Ranked variants of a minibinder against alkylmercury lyase

The target was alkylmercury lyase from Micrococcales.

Target sequence: MRIEVLYFEGCPNSAEACQRTEVALAALGWGKVAVHMREMRTAEDTKGTPFAGSPTISVDGRDIFPGANPASDLSCRIYQTPNGVAGLPTVDQLKEALINTGL

Starting binder sequence: SNNDEDGPFLTEEMLFQYFSEFLKRNYGIEAKSKEEVAERAYEVLKEMLESDEPESEKRFLVEAFMKFAKKMGKEEMVEYFRNQ

Computed backbone of the complex, before any changes:
């Protein structure tokens, strides 16, 4: 099982995305699973990845929040949460997405 | 307060990039400035409210746009969508 945070340096929140993903994994009893940070430096880097704006969280190369943000080569991602529009999903959303993705 | 959205940073620059790309990909509109992006997004979102798009997508885009417009000091645009 490989968990990645795909990010672009021009957008904030990548470190917080990693931290929240680690918290979600720990809450699920998978605290030993590493979260890998993967930088998208050019549009070419996004090809063959599930990148849908920074940050994107993936499990085994699959976006855990399938559904469209407007696609671009290097862009910021915005999430809908129970607390409104935000730059990241909540820890609870991450937990549910990890379960639904087949962990 | 909700000014920082209680966690992840959601900045004027993020919202500008989001709507710039949204206009380009969905409407073929290449706006050159934050002011132009705000004006063009305002107009297309007003028309989108009358469309067959899912209500959840409408709410997401309108909420994101209201945050953008507020950061840009475009209170009349914010007020328009608040009354919808």
């Amino acid at each position: 099982m490989r968990i990645e945070v795909l990010y672009f340096e021009g957008c904030p929140n990548s470190a917080e995305a990693c931290q929240r993903t680690e918290v979600a994994l720990a809450a699920l009893g998978w605290g030993k699973v590493a979260v890998h940070m993967r930088e998208m430096r050019t549009a070419e880097d996004t090809k063959g990845t599930p990148f849908a704006g920074s940050p994107t969280i993936s499990v085994d190369g699959r976006d855990i929040f399938p559904g469209a943000n407007p696609a671009s080569d290097l862009s910021c991602r915005i999430y809908q949460t129970p607390n409104g529009v935000a730059g990241l999903p909540t820890v609870d959303q991450l937990k549910e997405a990890l379960i639904n993705t087949g962990l | 307060s909700n000014n920082d959205e209680d966690g992840p940073f959601l900045t004027e620059e993020m919202l500008f990039q989001y709507f710039s790309e949204f206009l380009k990909r969905n409407y073929g509109i290449e706006a050159k400035s934050k002011e132009e992006v705000a004006e063009r997004a305002y107009e297309v979102l007003k028309e989108m409210l009358e469309s067959d798009e899912p209500e959840s997508e409408k709410r997401f885009l309108v909420e994101a746009f209201m945050k953008f417009a507020k950061k840009m000091g475009k209170e009349e645009m914010v007020e328009y969508f608040r009354n919808q």

All structures and binding outcomes described here were computed from models of the binder with its target, and none was measured.

In our computational screen, L10F was predicted to weaken binding greatly relative to the starting sequence, which remained the working design. L10 lay in the loop before the binder's first helix and packed against target I78, V85 and A86. The mutant could not be placed reliably on the target, so its contacts were unknown. Since phenylalanine is also hydrophobic, the likely problem was the fit of a larger, rigid ring.

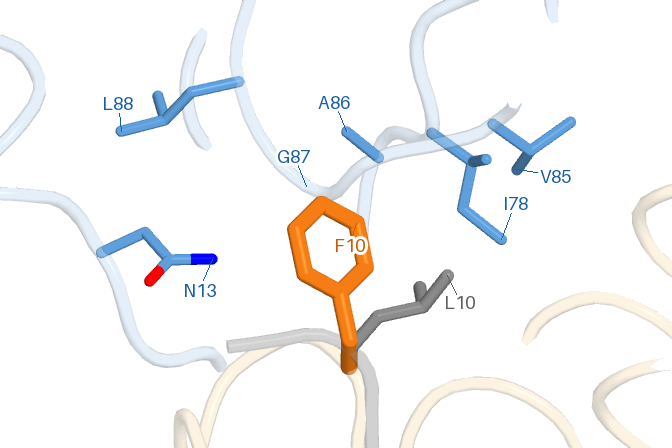
L10F is laid onto the earlier design's pose near target I78, V85 and A86, with the old side chain in gray, the new one in orange and target residues in blue. Only one of the repeated predictions is pictured each time, with dashes for its possible hydrogen bonds; the text counts only contacts that most of the models share.

For R25Y, the predicted verdict was a severely impaired binder, and the replacement was dropped. R25, in helix 1, only grazed target P70, A71 and S72, and the tyrosine mutant gave no dependable binding geometry. Such light contacts did not explain so large a loss.

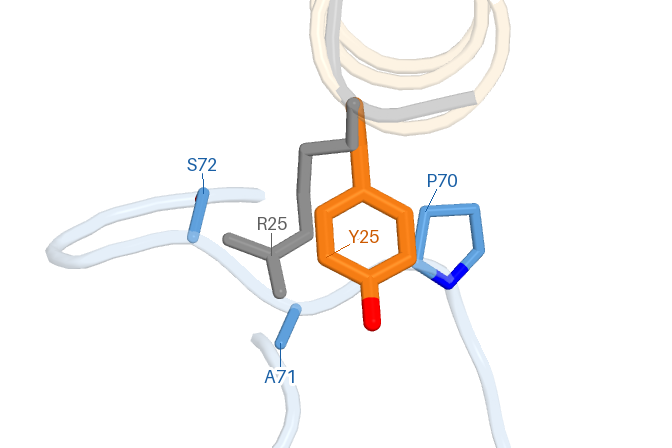
R25Y is laid onto the earlier design's pose beside target P70, A71 and S72.

With R25W in place, the modelled binder underperformed the working design, which was retained. Tryptophan put a bulky, neutral ring system where arginine had brushed the same target loop, and the binder's placement was again uncertain. The two results suggested that charge or flexibility mattered more here than added hydrophobic surface.

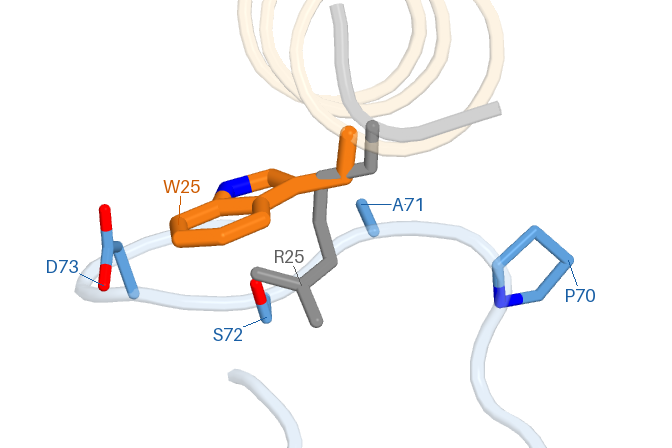
R25W is shown with target P70, A71, S72 and D73.

Together, F9Y and R59K were predicted to strengthen binding, and this mutant became the working design. In the binder's loop, F9 had rested on target P12 and made a backbone hydrogen bond to target N13. Y9 kept that bond but lay against target N13, E16 and L88, while binder M14 gained contact with target G87. Position 59, in helix 3, had no persistent target contact as either arginine or lysine. The contacts changed around position 9, but neither replacement could be credited separately.

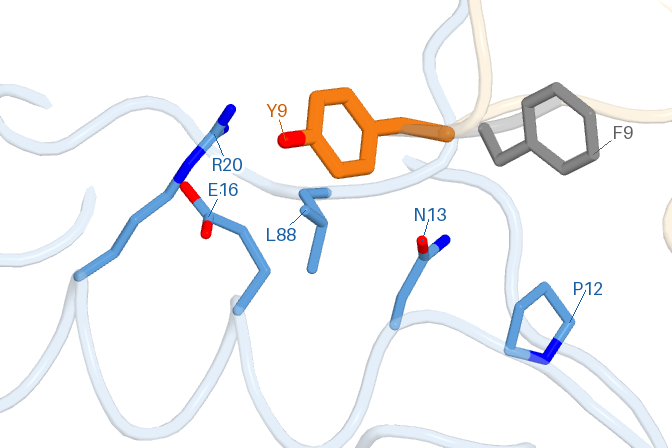
F9Y is shown with target P12, N13, E16 and L88.

The computed verdict on M14F was a much poorer binder, so methionine stayed. From helix 1, M14 had touched target P12, C76 and G87, bridging three separate stretches of the chain. No trustworthy complex emerged for the mutant. A flexible, unbranched methionine can probably adapt to this junction in a way that a phenyl ring cannot.

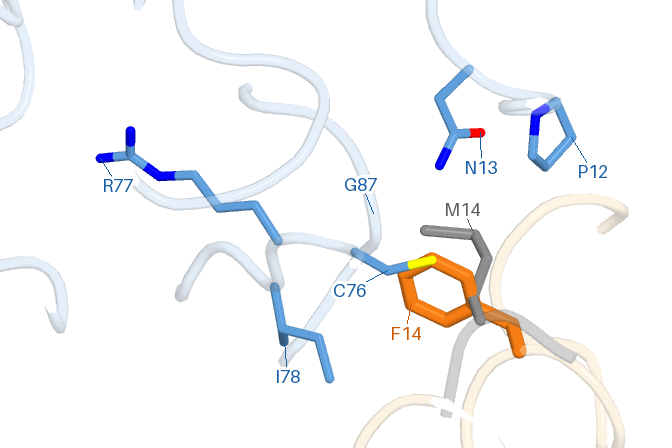
M14F is shown among target P12, C76 and G87.

With Y18M, the binder was predicted to fall far short of the working design, and the mutant was set aside. Y18, in helix 1, had packed against target I78, whereas the mutant's position on the target was unresolved. The broad aromatic face of tyrosine may have covered the isoleucine better than a slender methionine could.

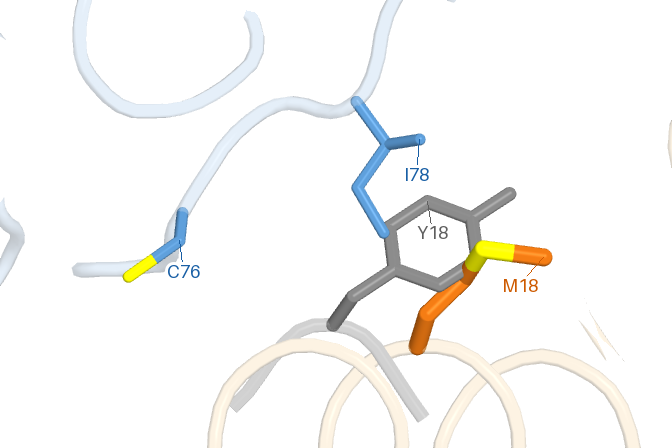
Y18M is shown beside target C76 and I78.

R25Y, now tested alongside Y9 and K59, was predicted to weaken binding sharply and was not kept. In this working design, R25 made only glancing contact with target N69, P70 and A71, and the mutant again lacked a reliable placement. The penalty thus held in both backgrounds, although these contacts still did not account for it.

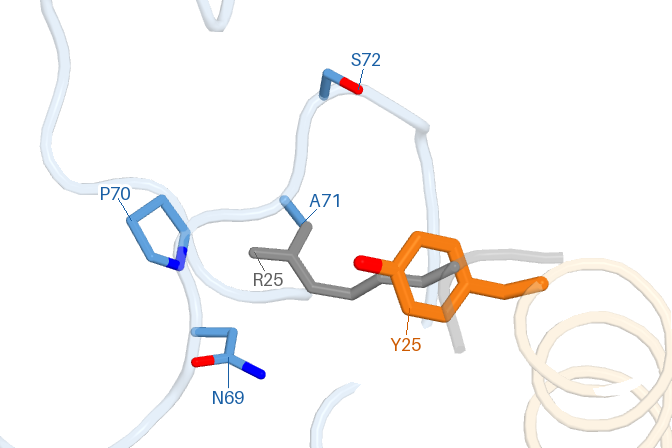
R25Y is shown with target N69, P70, A71 and S72.

For the double mutant L10V and E21Y, the prediction was an impaired binder, and neither replacement was carried forward. L10 had contacted target V85, A86 and G87, but the shorter valine reached only A86. In helix 1, E21 had rested on target S75 with its negative charge close to that of target D73. Y21 removed this pairing and packed against target A71, D73 and S75. Lost packing at position 10 may have outweighed any benefit, though the tyrosine could itself have been unfavorable.

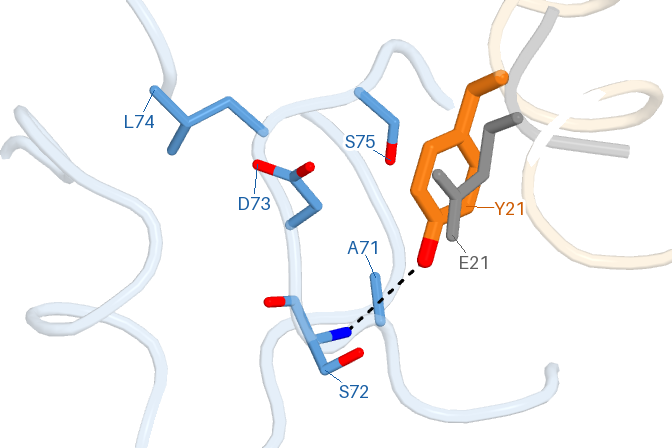
E21Y is shown with target A71, D73 and S75.

With E21S in place, the binder was predicted to outbind the working design and took over that role. Where glutamate had set a like charge beside target D73, the small, neutral serine formed a hydrogen bond to it. Exchanging repulsion for a favorable polar contact was a plausible source of the gain. It came despite the loss of a salt bridge from binder K24 to target D73 and of packing between binder A64 and target V85.

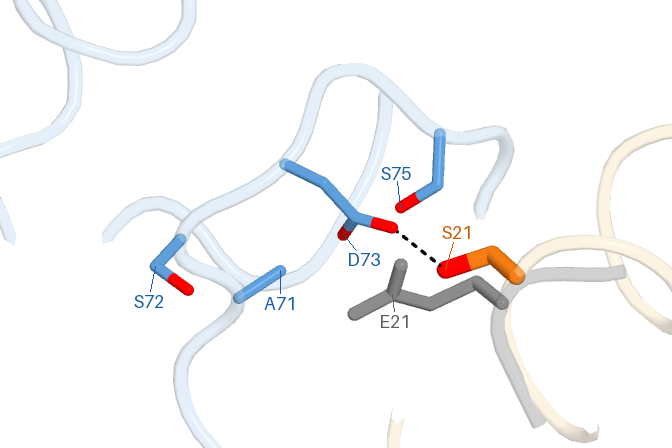
E21S is shown near target D73 and S75.

In the screen, F60Y was predicted to weaken binding markedly, and F60 was retained. This helix 3 residue had packed against target I78, Q80 and V85. Tyrosine kept those contacts and added a hydrogen bond to the backbone of I78. Elsewhere, however, binder Y9 exchanged target E16 and L88 for P12, and binder L10 lost target G87. Accommodating the hydroxyl may have shifted the binder, at a cost that the new bond did not repay.

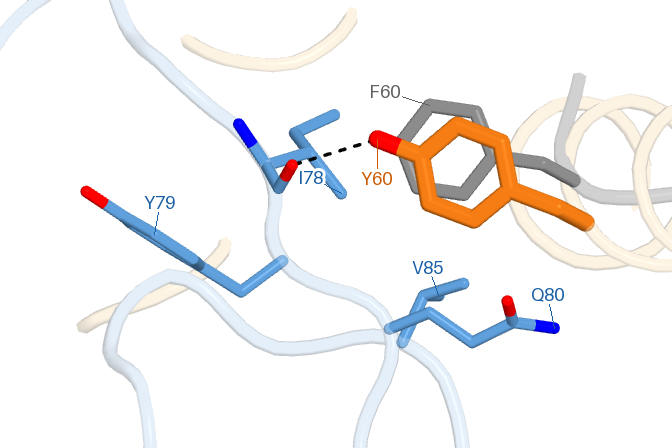
F60Y is shown with target I78, Y79, Q80 and V85.

The modelled verdict on F60K was a greatly impaired binder, leaving the working design unchanged. Lysine kept contact with target I78 but not Q80 or V85. Binder L10 also lost target G87, and binder Q17 lost target C76. A narrow, charged side chain was probably a poor substitute for a ring on this largely nonpolar patch.

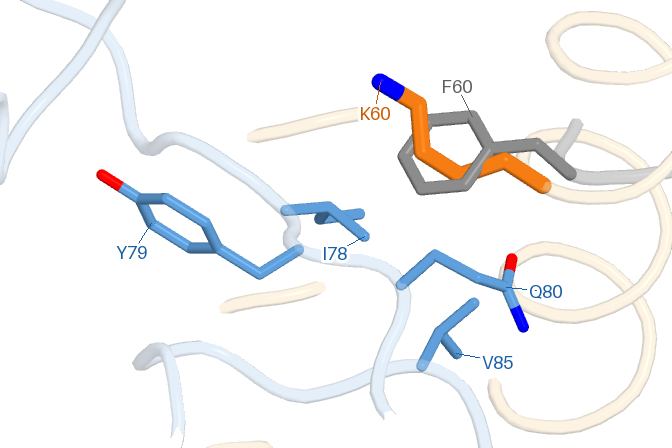
F60K is shown beside target I78, Q80 and V85.

Carrying F60I, the binder was expected to underperform the working design by a wide margin, and the mutant was discarded. Of the ring's target partners, isoleucine retained only Q80. Binder Y9 gained a hydrogen bond between its backbone and that of target G87, and binder M14 traded target G87 for N13. Binder Q17 and E63 lost their packing on target C76 and G84, respectively. Hydrophobicity alone seemed insufficient without the reach and flat shape of phenylalanine.

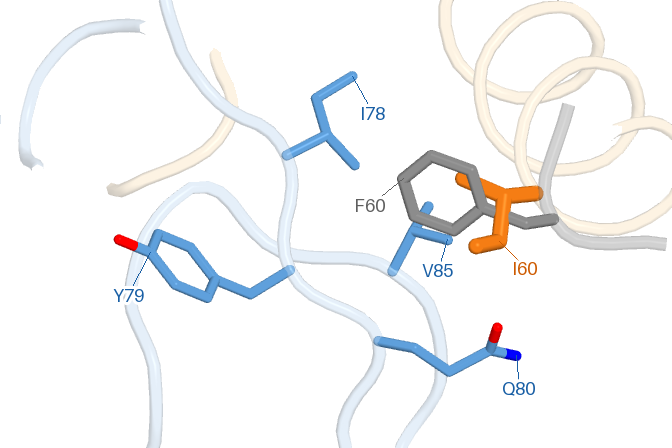
F60I is shown near target I78, Q80 and V85.

F60M combined with A64T was predicted to weaken binding substantially, and both replacements were rejected. Methionine only skimmed target Q80 and V85, where phenylalanine had packed. One helical turn away, threonine packed against target I78, which alanine had touched only lightly. Binder Y9, M14 and Q17 lost contact with target E16, G87 and C76, respectively. The two effects were not separated, but the result agreed with the other replacements of F60.

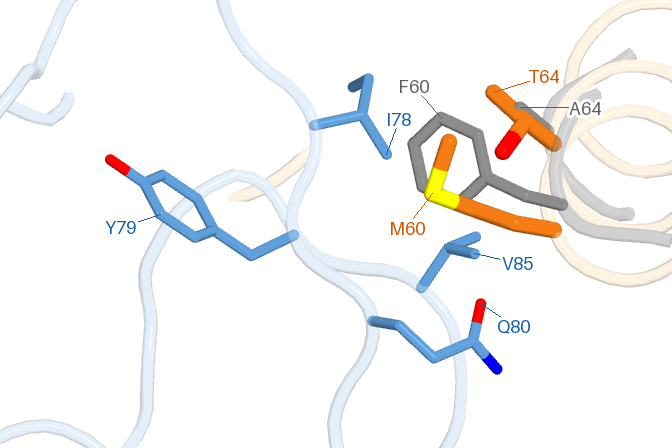
F60M and A64T are shown with target I78, Y79, Q80 and V85.

For Y9N, the computed verdict was an impaired binder, and tyrosine was kept. Y9 had made a backbone hydrogen bond to target N13 and packed against N13, E16 and L88. Asparagine made only marginal contact with N13, and binder L10 lost target G87. The small polar side chain apparently could not span the surface covered by the ring.

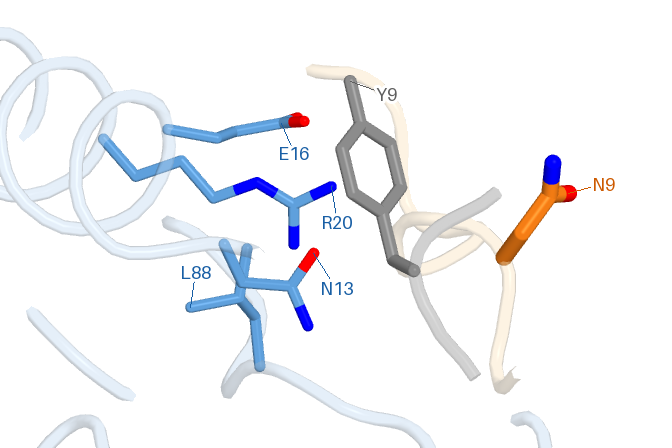
Y9N is shown with target N13, E16 and L88.

With G7D in place, the modelled binder outperformed the working design, and the replacement was adopted. G7, in the loop before helix 1, had made no lasting contact with the target. Aspartate packed against target A86 and hydrogen bonded to the backbone of target G87. A short carboxylate side chain is well suited to accepting a bond from a backbone amide, and replacing glycine may also have made the loop less mobile.

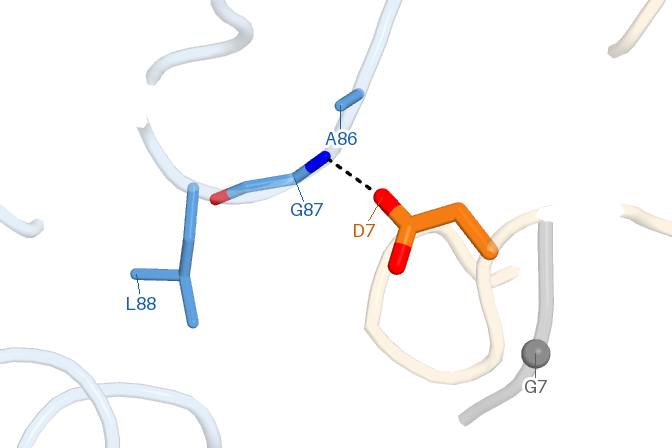
G7D is shown beside target A86, G87 and L88.

Y9F was predicted to leave binding essentially unchanged, so the working design kept Y9. Phenylalanine preserved the backbone hydrogen bond to target N13 and the packing against target N13, E16 and L88. In this background the ring appeared to matter and the hydroxyl did not, so the earlier gain from F9Y with R59K could not simply be assigned to that hydroxyl.

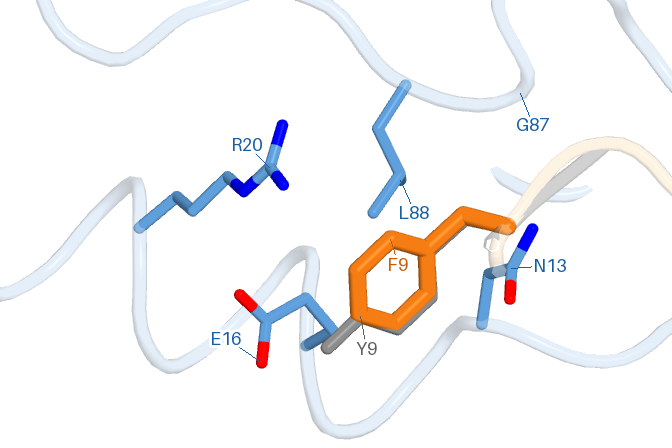
Y9F is shown near target N13, E16 and L88.

The best design overall carried G7D, F9Y, E21S and R59K. It was predicted to bind far better than the starting design, and its interface was modelled with confidence.

Final binder sequence: SNNDEDDPYLTEEMLFQYFSSFLKRNYGIEAKSKEEVAERAYEVLKEMLESDEPESEKKFLVEAFMKFAKKMGKEEMVEYFRNQ

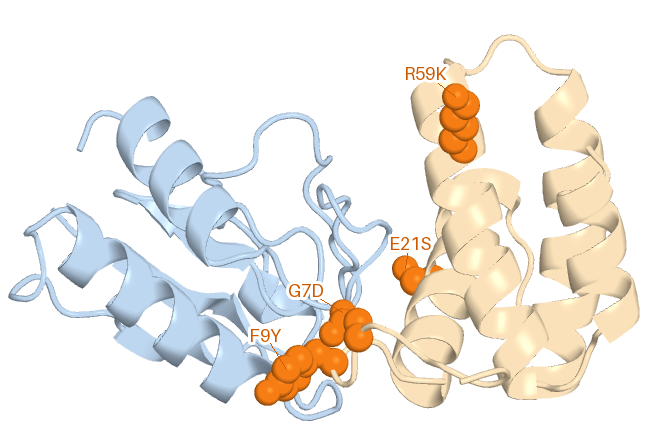
The whole final complex is shown with the target in pale blue, the binder in pale orange and the side chains from G7D, F9Y, E21S and R59K as orange spheres.

Overall, the predictions favored closely fitted hydrophobic packing on the target loop residues around I78 and V85. In the final model, binder L10 and F60 contacted both, binder Y18 covered target I78, and binder M14 bridged target P12, C76 and G87. Binder Q17 added contact with target C76, while binder E63, A64 and K67 gathered around target V85, with E63 hydrogen bonding to its backbone. The preferred side chains were leucine at binder position 10, methionine at 14, tyrosine at 18, phenylalanine at 60, and either tyrosine or phenylalanine at 9.

Around this core, the predictions favored polar residues matched to nearby target groups: aspartate at binder position 7 for the backbone of target G87, serine at 21 for target D73, and arginine at 25, which formed a salt bridge with D73 in the final model. They argued against a negative charge facing target D73, aromatic rings at binder positions 10, 14 and 25, loss of the ring at 9 or 18, and every tested substitute for binder F60, even tyrosine.